Researcher: The target is a DUF7426 family protein from Actinomyces, possibly one domain of it: MLDLTKYAPYEPLTLKIGDWEITSPVPNTRTGLIIQKFLDRVGDEAAGTAQDEVEIDGWPETNEELSKMLLGEAEYERLAASDCPASYIFLATQAALIYWANGGNEAAVEMFIAHAYPTEGAAPKGR

The starting minibinder is: EKFSNKKAIFIEAAGLAVIVALKLLEEEGGDDEETEELIEHMEKYLDKVEEYIEEVDPEFAKLFRRLRDN

Co-folded model of the target and the binder:
């Protein structure tokens, strides 16, 4: 048996936002394909060669759907059933998308989270 | 619903991805003409994204601009 695990980034992403730890699983095939189409479309947009129409088959219709896709349904349901701020779920979702779209790049996520989203919501209230 | 619209969800995510890509390119990219042209297109795209976000999600627009200026 050939084990290729060490040649690919197959570890879940764990994010800390205030007192919350939020996990994003390695994308499954469906999610990975959507992320790839997202990346391709973004590349076209950035290069000025995109169509006027912004349509990605399977792209989420709501923030809830995007969060479930990137955090997983179980993790999302855990957070939604708790007192986790909705803004933290959104932040974690965007961070996960940036991470996986960049091939599991922690530096890209840290730049996004640490410098752009100062924690000012309800999170620091004595957790 | 300010983050539930399919277009807004895509544009916000796309804008963030391009900001990150631009910063990575500036760190590791060369300064040849092809790279400079790509950077110029990316900046023009981000201008359009910022204009859209300012209209539909003003709170996020503040953060978006902060990320761009960083």
């Amino acid at each position: 048996m050939l084990d290729l695990t060490k040649y690919a980034p197959y570890e879940p992403l764990t994010l800390k936002i205030g007192d919350w730890e939020i996990t994003s699983p390695v994308p499954n095939t469906r999610t990975g394909l959507i992320i790839q189409k997202f990346l391709d479309r973004v590349g076209d947009e950035a290069a000025g060669t995109a169509q006027d129409e912004v349509e990605i088959d399977g792209w989420p219709e709501t923030n809830e759907e995007l969060s479930k896709m990137l955090l997983g349904e179980a993790e999302y349901e855990r957070l939604a059933a708790s007192d986790c701020p909705a803004s933290y779920i959104f932040l974690a979702t965007q961070a996960a998308l940036i991470y996986w779209a960049n091939g599991g790049n922690e530096a890209a996520v840290e730049m996004f989270i640490a410098h752009a989203y100062p924690t000012e919501g309800a999170a620091p209230k004595g957790r | 619903e300010k983050f539930s619209n399919k277009k807004a969800i895509f544009i916000e995510a796309a804008g963030l991805a391009v900001i990150v890509a631009l910063k990575l390119l500036e760190e590791e990219g060369g300064d040849d003409e092809e790279t400079e042209e790509l950077i110029e297109h990316m900046e023009k795209y981000l201008d359009k994204v910022e204009e859209y976000i300012e209209e539909v999600d003003p709170e996020f627009a503040k953060l978006f601009r902060r990320l761009r200026d960083n």

Modeller: All structures here, and all verdicts on whether binding rises, falls or holds, are computed rather than measured.

Researcher: In the first trial, is binding preserved, improved or reduced following F10L+A13M?

Modeller: Greatly reduced, the prediction says. In the binder's first helix, F10 originally lies against target F38, R41, V42, V54, I56 and W59, and A13 against F38 and W59. The variant has no reliable pose, and neither replacement can be blamed individually. The starting design remains the template, our best so far.

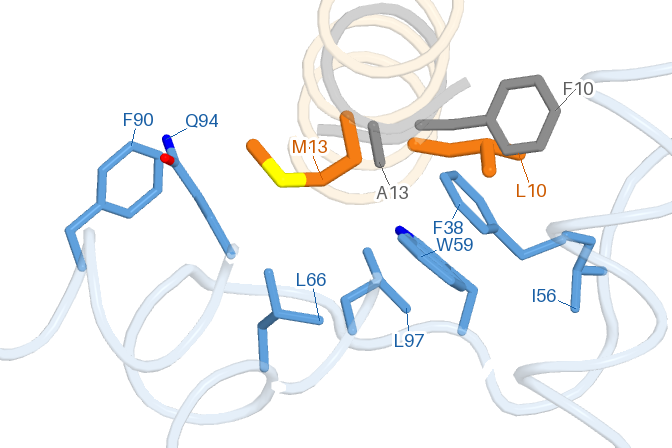
F10L+A13M near target F38, I56 and W59, with old side chains gray, new ones orange and target residues blue. The close-ups each come from a single predicted structure, whose polar contacts are dashed; the discussion ignores those that don't recur across predictions.

Researcher: Does A17V do anything to binding?

Modeller: Yes, it strengthens predicted binding. This first-helix position keeps touching target F38, while binder A14 gains target F38 and V42, and binder V18 gains target A46. The larger hydrophobic side chain probably seats the helix more snugly. A17V enters the template.

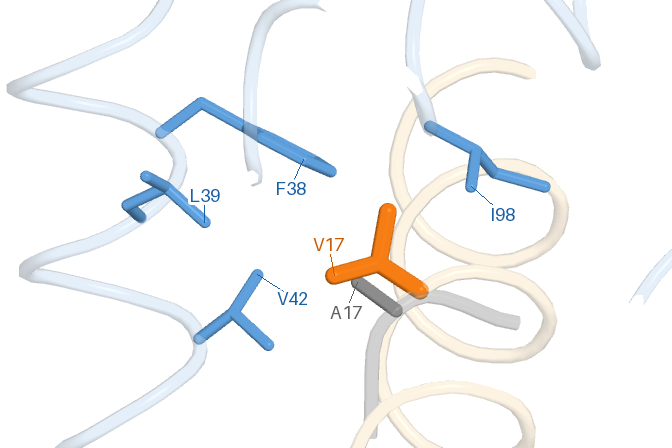
A17V near target F38, L39, V42 and I98.

Researcher: Can A14R be regarded as beneficial?

Modeller: No, it is predicted to be severely detrimental, leaving no dependable pose. Alanine sits against target F38 and V42, where a long, charged arginine probably lacks room. The template keeps alanine.

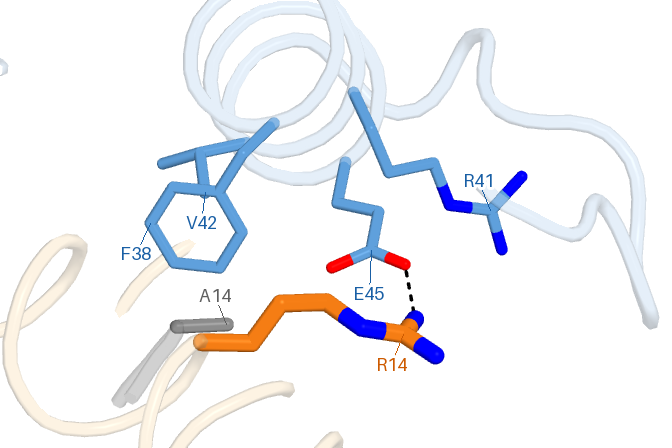
A14R near target F38, R41, V42 and E45.

Researcher: Does F10L+L63M sacrifice binding strength?

Modeller: Yes, predicted strength is sacrificed, so the template stands. L10 retains target F38, I56 and W59 but loses R41 and V42. In the binder's third helix, position 63 leaves target A116 and only grazes F112. Either loss could matter.

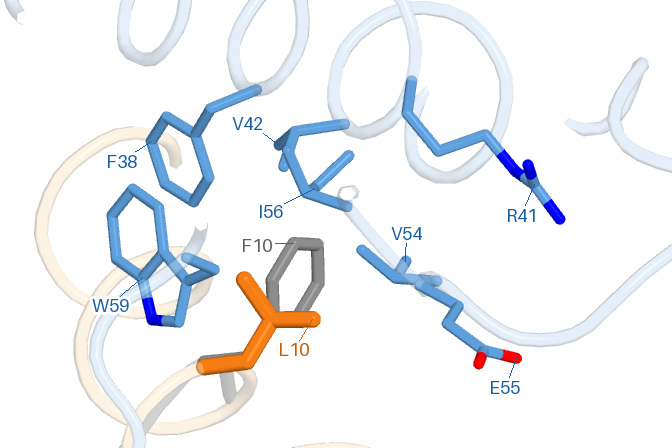
F10L near target F38, R41, V42 and W59.

Researcher: How does binding fare following K6D+F10H?

Modeller: It falls sharply in the prediction, with no credible pose, and both are dropped. Binder K6 rests on target W59 and E61, so aspartate might be repelled by that glutamate. Histidine is also more polar than F10, whose surroundings are largely hydrophobic.

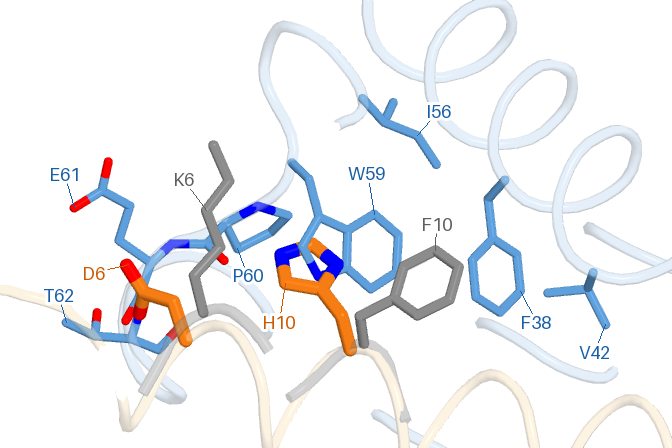
K6D+F10H, laid onto the earlier design's pose, near target F38, W59 and E61.

Researcher: Does E27K+H41N affect binding at all?

Modeller: Yes, predicted binding strengthens, and both join the template. Binder position 27, in the first helix, skims target M111 before and after. Position 41, in the second, trades target A47 for a light touch on A46. Binder V17 gains target L97, but other packing disappears, so the contacts don't explain the improvement.

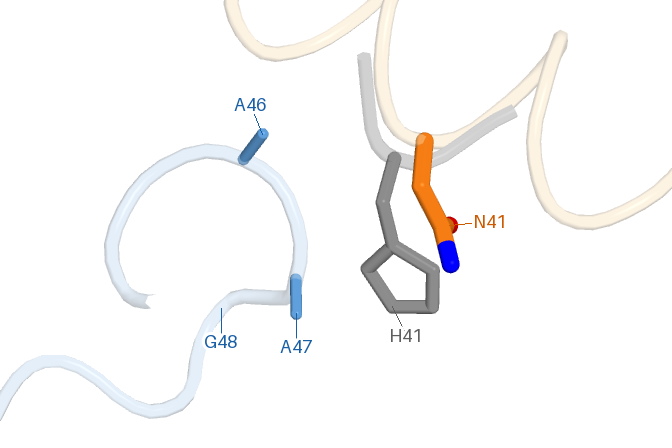
H41N near target A46, A47 and G48.

Researcher: Is K23L+L38K beneficial for engaging the target?

Modeller: Yes, it is predicted to help, and both are carried forward. Binder position 23 packs against target M111 and H115 either way, and leucine may suit them better than charged lysine. Position 38, in the binder's second helix, has no lasting target contact with either residue. Their contributions cannot be separated.

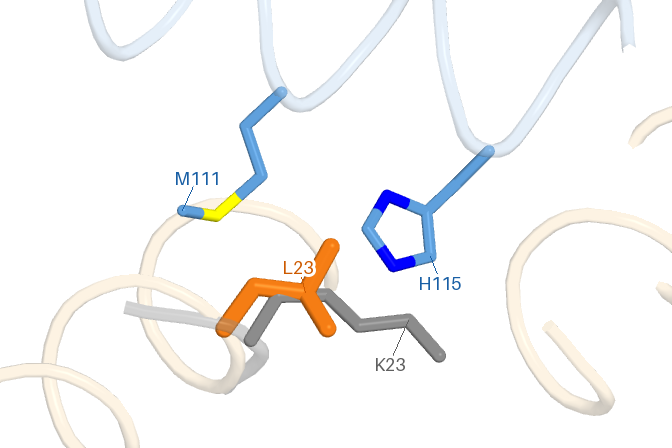
K23L near target M111 and H115.

Researcher: Does F10L+A14L cost binding strength?

Modeller: Yes, a great deal in the model, so the template is unchanged. L10 loses target R41, V42 and E45, while L14 exchanges V42 for R41 and V54. Binder Y45 also loses its hydrogen bond to target E45. Extra bulk at position 14 apparently cannot replace the missing ring.

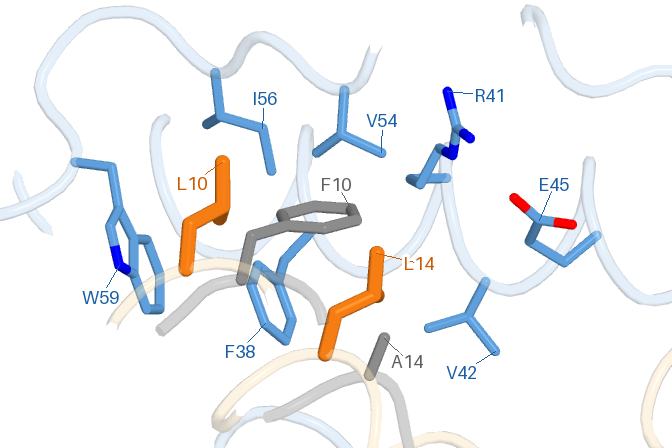
F10L+A14L near target F38, R41, V42 and V54.

Researcher: Is binding preserved, improved or reduced following I9L+F10L?

Modeller: Greatly reduced, as computed, and neither is kept. Binder position 9 holds target E61 and T62 but releases W59 and L66. L10 again loses target R41, V42 and E45, and binder Y45 loses its hydrogen bond.

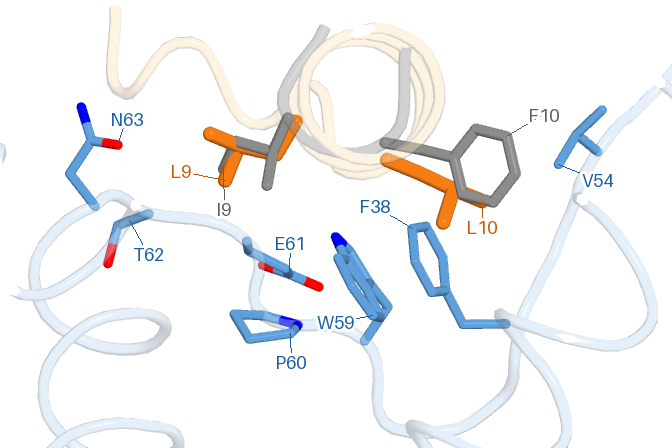
I9L+F10L near target F38, W59, E61 and T62.

Researcher: Does F10L+L24Q do anything to binding?

Modeller: Yes, it weakens predicted binding, so the template stays. L10 gives up those same contacts, and binder Y45 parts from target A46 and loses its hydrogen bond. Position 24, in the binder's first helix, shifts from target A108 to M111.

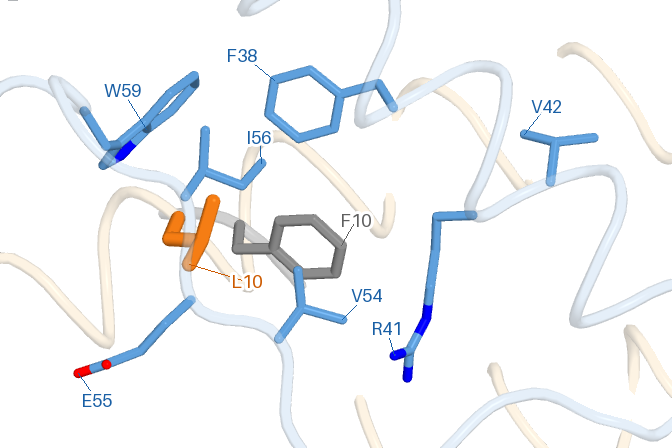
F10L near target F38, R41, V42 and W59.

Researcher: Can A14L+E59F be considered beneficial?

Modeller: No, it is modelled as highly detrimental and is discarded. Binder position 59, in the third helix, makes no stable target contact either way. L14 adds target R41 to F38 and V42, while binder F10 loses R41 and binder Y45 loses its hydrogen bond. Crowding by leucine seems likely, echoing A14R, though E59F could contribute.

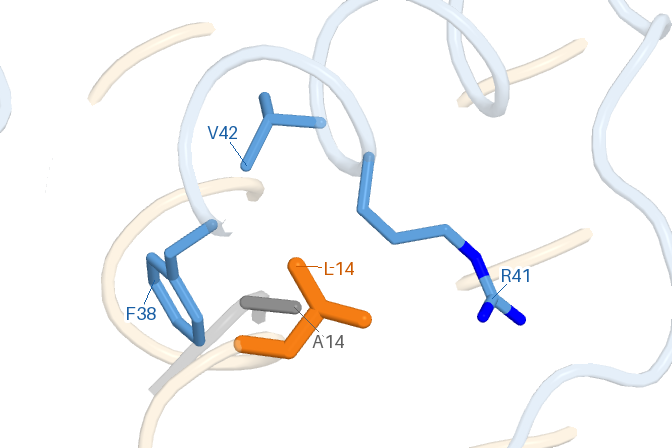
A14L near target F38, R41 and V42.

Researcher: Does I9L+L24Q sacrifice strength?

Modeller: No, predicted strength is preserved, though without a gain the template stands. L9 loses target W59 and L66, Q24 moves from target A108 to M111, and binder K6 gains a hydrogen bond to target I56's backbone. This suggests F10L drove the earlier losses involving these replacements.

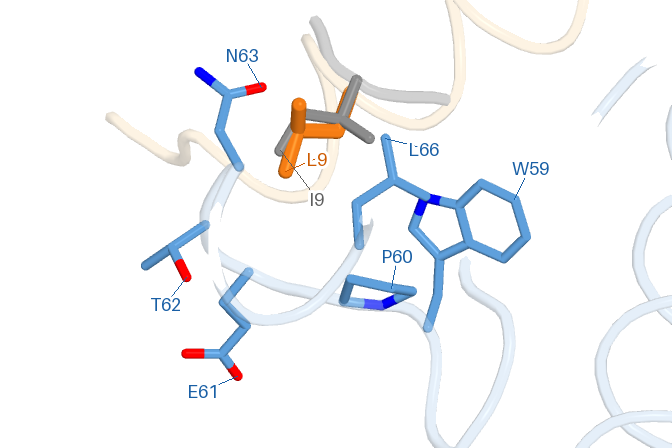
I9L near target W59, E61, T62 and L66.

Researcher: What happens to binding following L23F+Y45E?

Modeller: It is predicted to drop steeply, and neither is adopted. F23 keeps leucine's contacts with target M111 and H115. In the binder's second helix, replacing Y45 removes the hydrogen bond to target E45 and most packing against E45 and A46. Facing glutamate with glutamate is the likelier cause, though it isn't isolated.

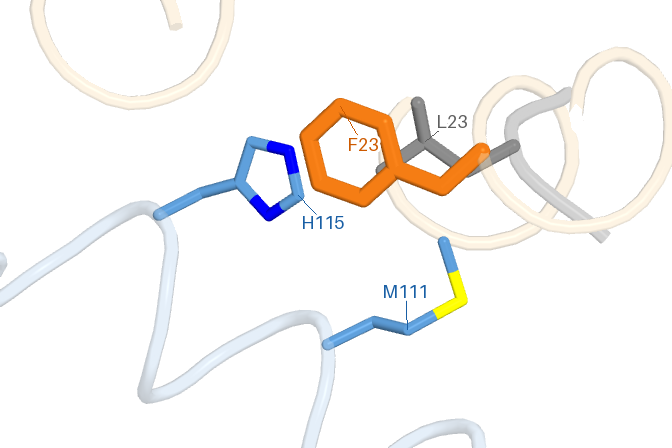
L23F near target M111 and H115.

Researcher: Does F10L alone change binding?

Modeller: Yes, it greatly weakens predicted binding, so F10 stays. Leucine keeps target F38, I56 and W59 but loses R41, V42, E45 and V54. Binder A14 and V17 also lose packing, and binder Y45 its hydrogen bond. The broad ring probably anchors the helix. The contacts don't explain why some pairs containing F10L suffer less.

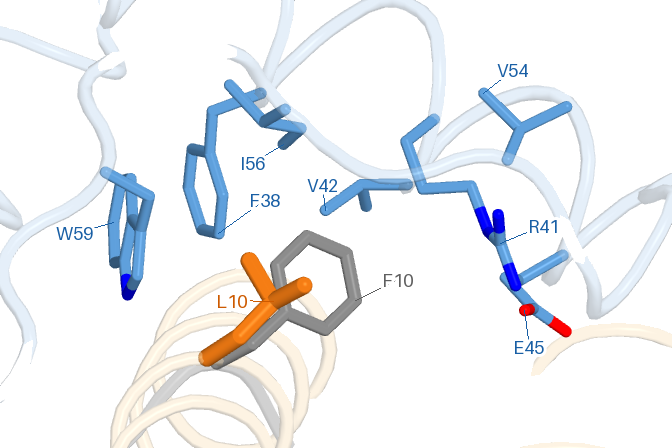
F10L near target F38, R41, V42, E45 and W59.

Researcher: Is L24Q beneficial by itself?

Modeller: No, it is inconsequential in the prediction, and the template keeps leucine. Glutamine swaps target A108 for M111, suggesting that this position needn't be hydrophobic.

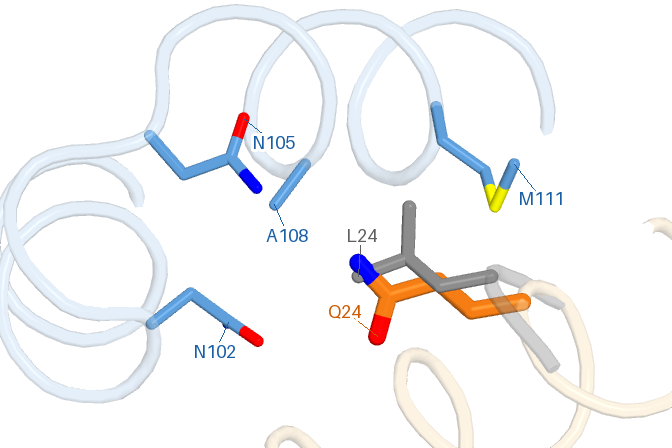
L24Q near target A108 and M111.

Researcher: Does F60V+L63I give up binding strength?

Modeller: Yes, computed strength falls, and both are left out. Binder F60 packs on target F90, which valine scarcely reaches. I63 trades leucine's packing on target A116 for glancing contacts with F90, Q94, A116 and Y117. Binder Y45 also loses its hydrogen bond. The third helix probably sits more loosely.

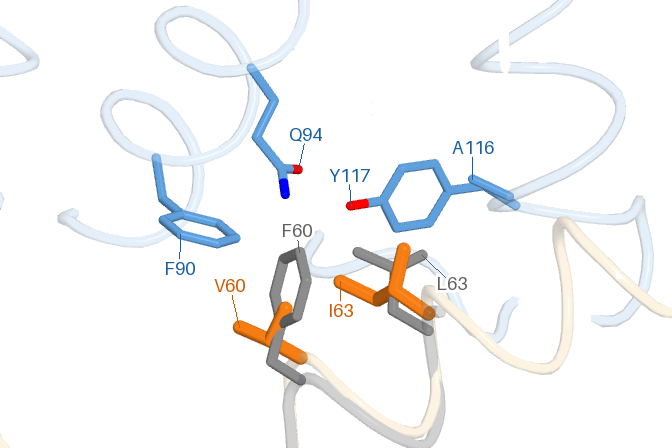
F60V+L63I near target F90, Q94, A116 and Y117.

Researcher: Is binding preserved, improved or reduced following F10Y+Y45H?

Modeller: Reduced, by prediction, so the template holds. Y10 retains phenylalanine's contacts except target V54, and adds a hydrogen bond to target E45. H45 still packs against target E45 and A46 but lacks tyrosine's hydrogen bond. Either replacement could be responsible.

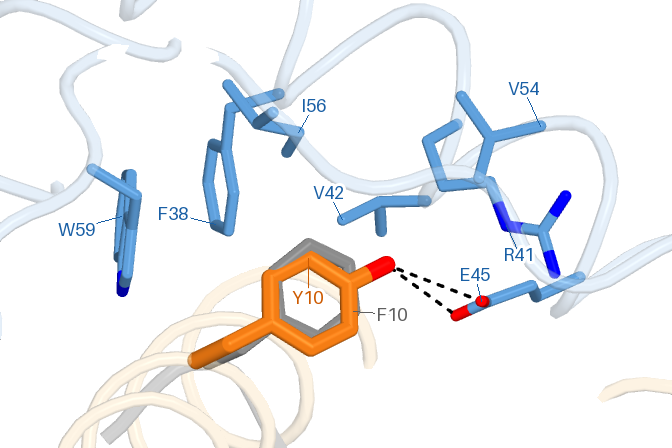
F10Y near target F38, R41, E45 and W59.

Researcher: Does L24I+L63I do anything to binding?

Modeller: Not really, it's predicted to be neutral and isn't adopted. I24 moves from target A108 to M111, and I63 leaves target A116, just brushing Y117. That tolerance points toward F60V as the problem in F60V+L63I.

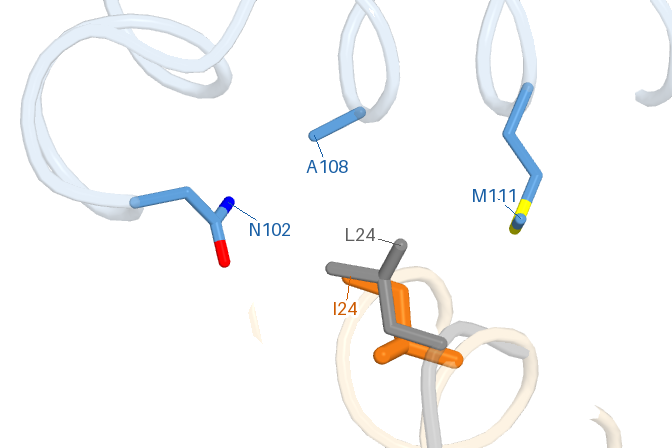
L24I near target N102, A108 and M111.

Researcher: Can L24T+L67W be regarded as beneficial?

Modeller: No, it is inconsequential as modelled, and the template remains. T24 loses target A108 and only skims M111. In the binder's third helix, W67 keeps leucine's packing on target F112 and A116, while packing on H115 gives way to a hydrogen bond from its backbone. Gains and losses elsewhere may cancel.

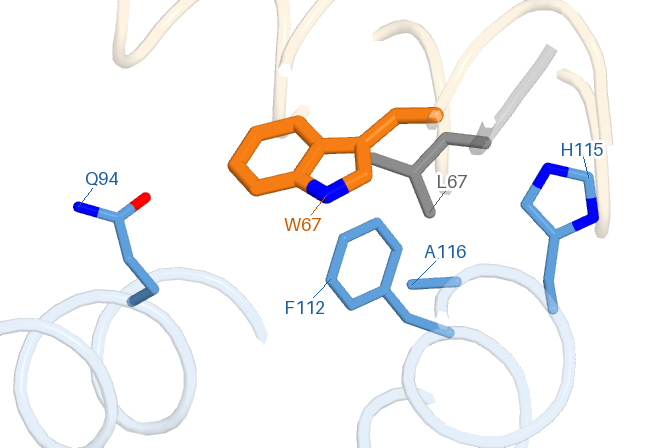
L67W near target F112, H115 and A116.

Researcher: Which design is best overall?

Modeller: The template carrying A17V+K23L+E27K+L38K+H41N, predicted to bind far better than the start, with a confidently modelled interface: EKFSNKKAIFIEAAGLVVIVALLLLEKEGGDDEETEEKIENMEKYLDKVEEYIEEVDPEFAKLFRRLRDN

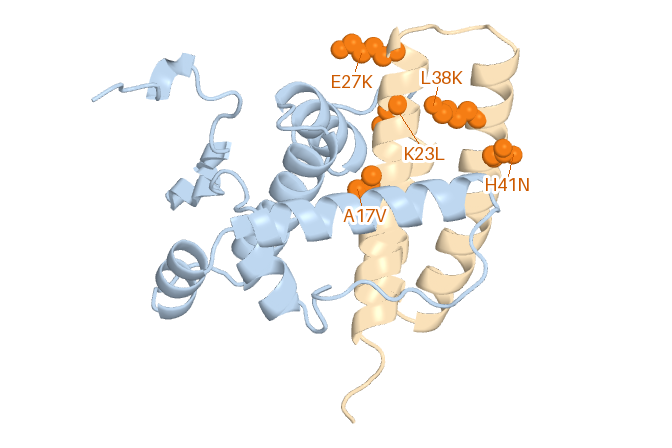
The final complex, with the target pale blue, the binder pale orange and side chains differing from the start as orange spheres.

Researcher: What does this target want from a binder?

Modeller: The predictions favor a hydrophobic first helix anchored by phenylalanine at binder position 10, amid target F38, R41, V42, I56 and W59. They favor small alanine at binder position 14 and valine at 17, beside target F38. On evidence from paired replacements, they also favor binder A13, L23 against target M111 and H115, Y45 hydrogen-bonded to target E45, and F60 against target F90.

Binder position 24 tolerates polar or hydrophobic side chains, and 9, 63 and 67 accept some hydrophobic alternatives. The predictions argue against shrinking binder F10, enlarging A14 and, more tentatively, placing acidic side chains opposite target E45 or E61.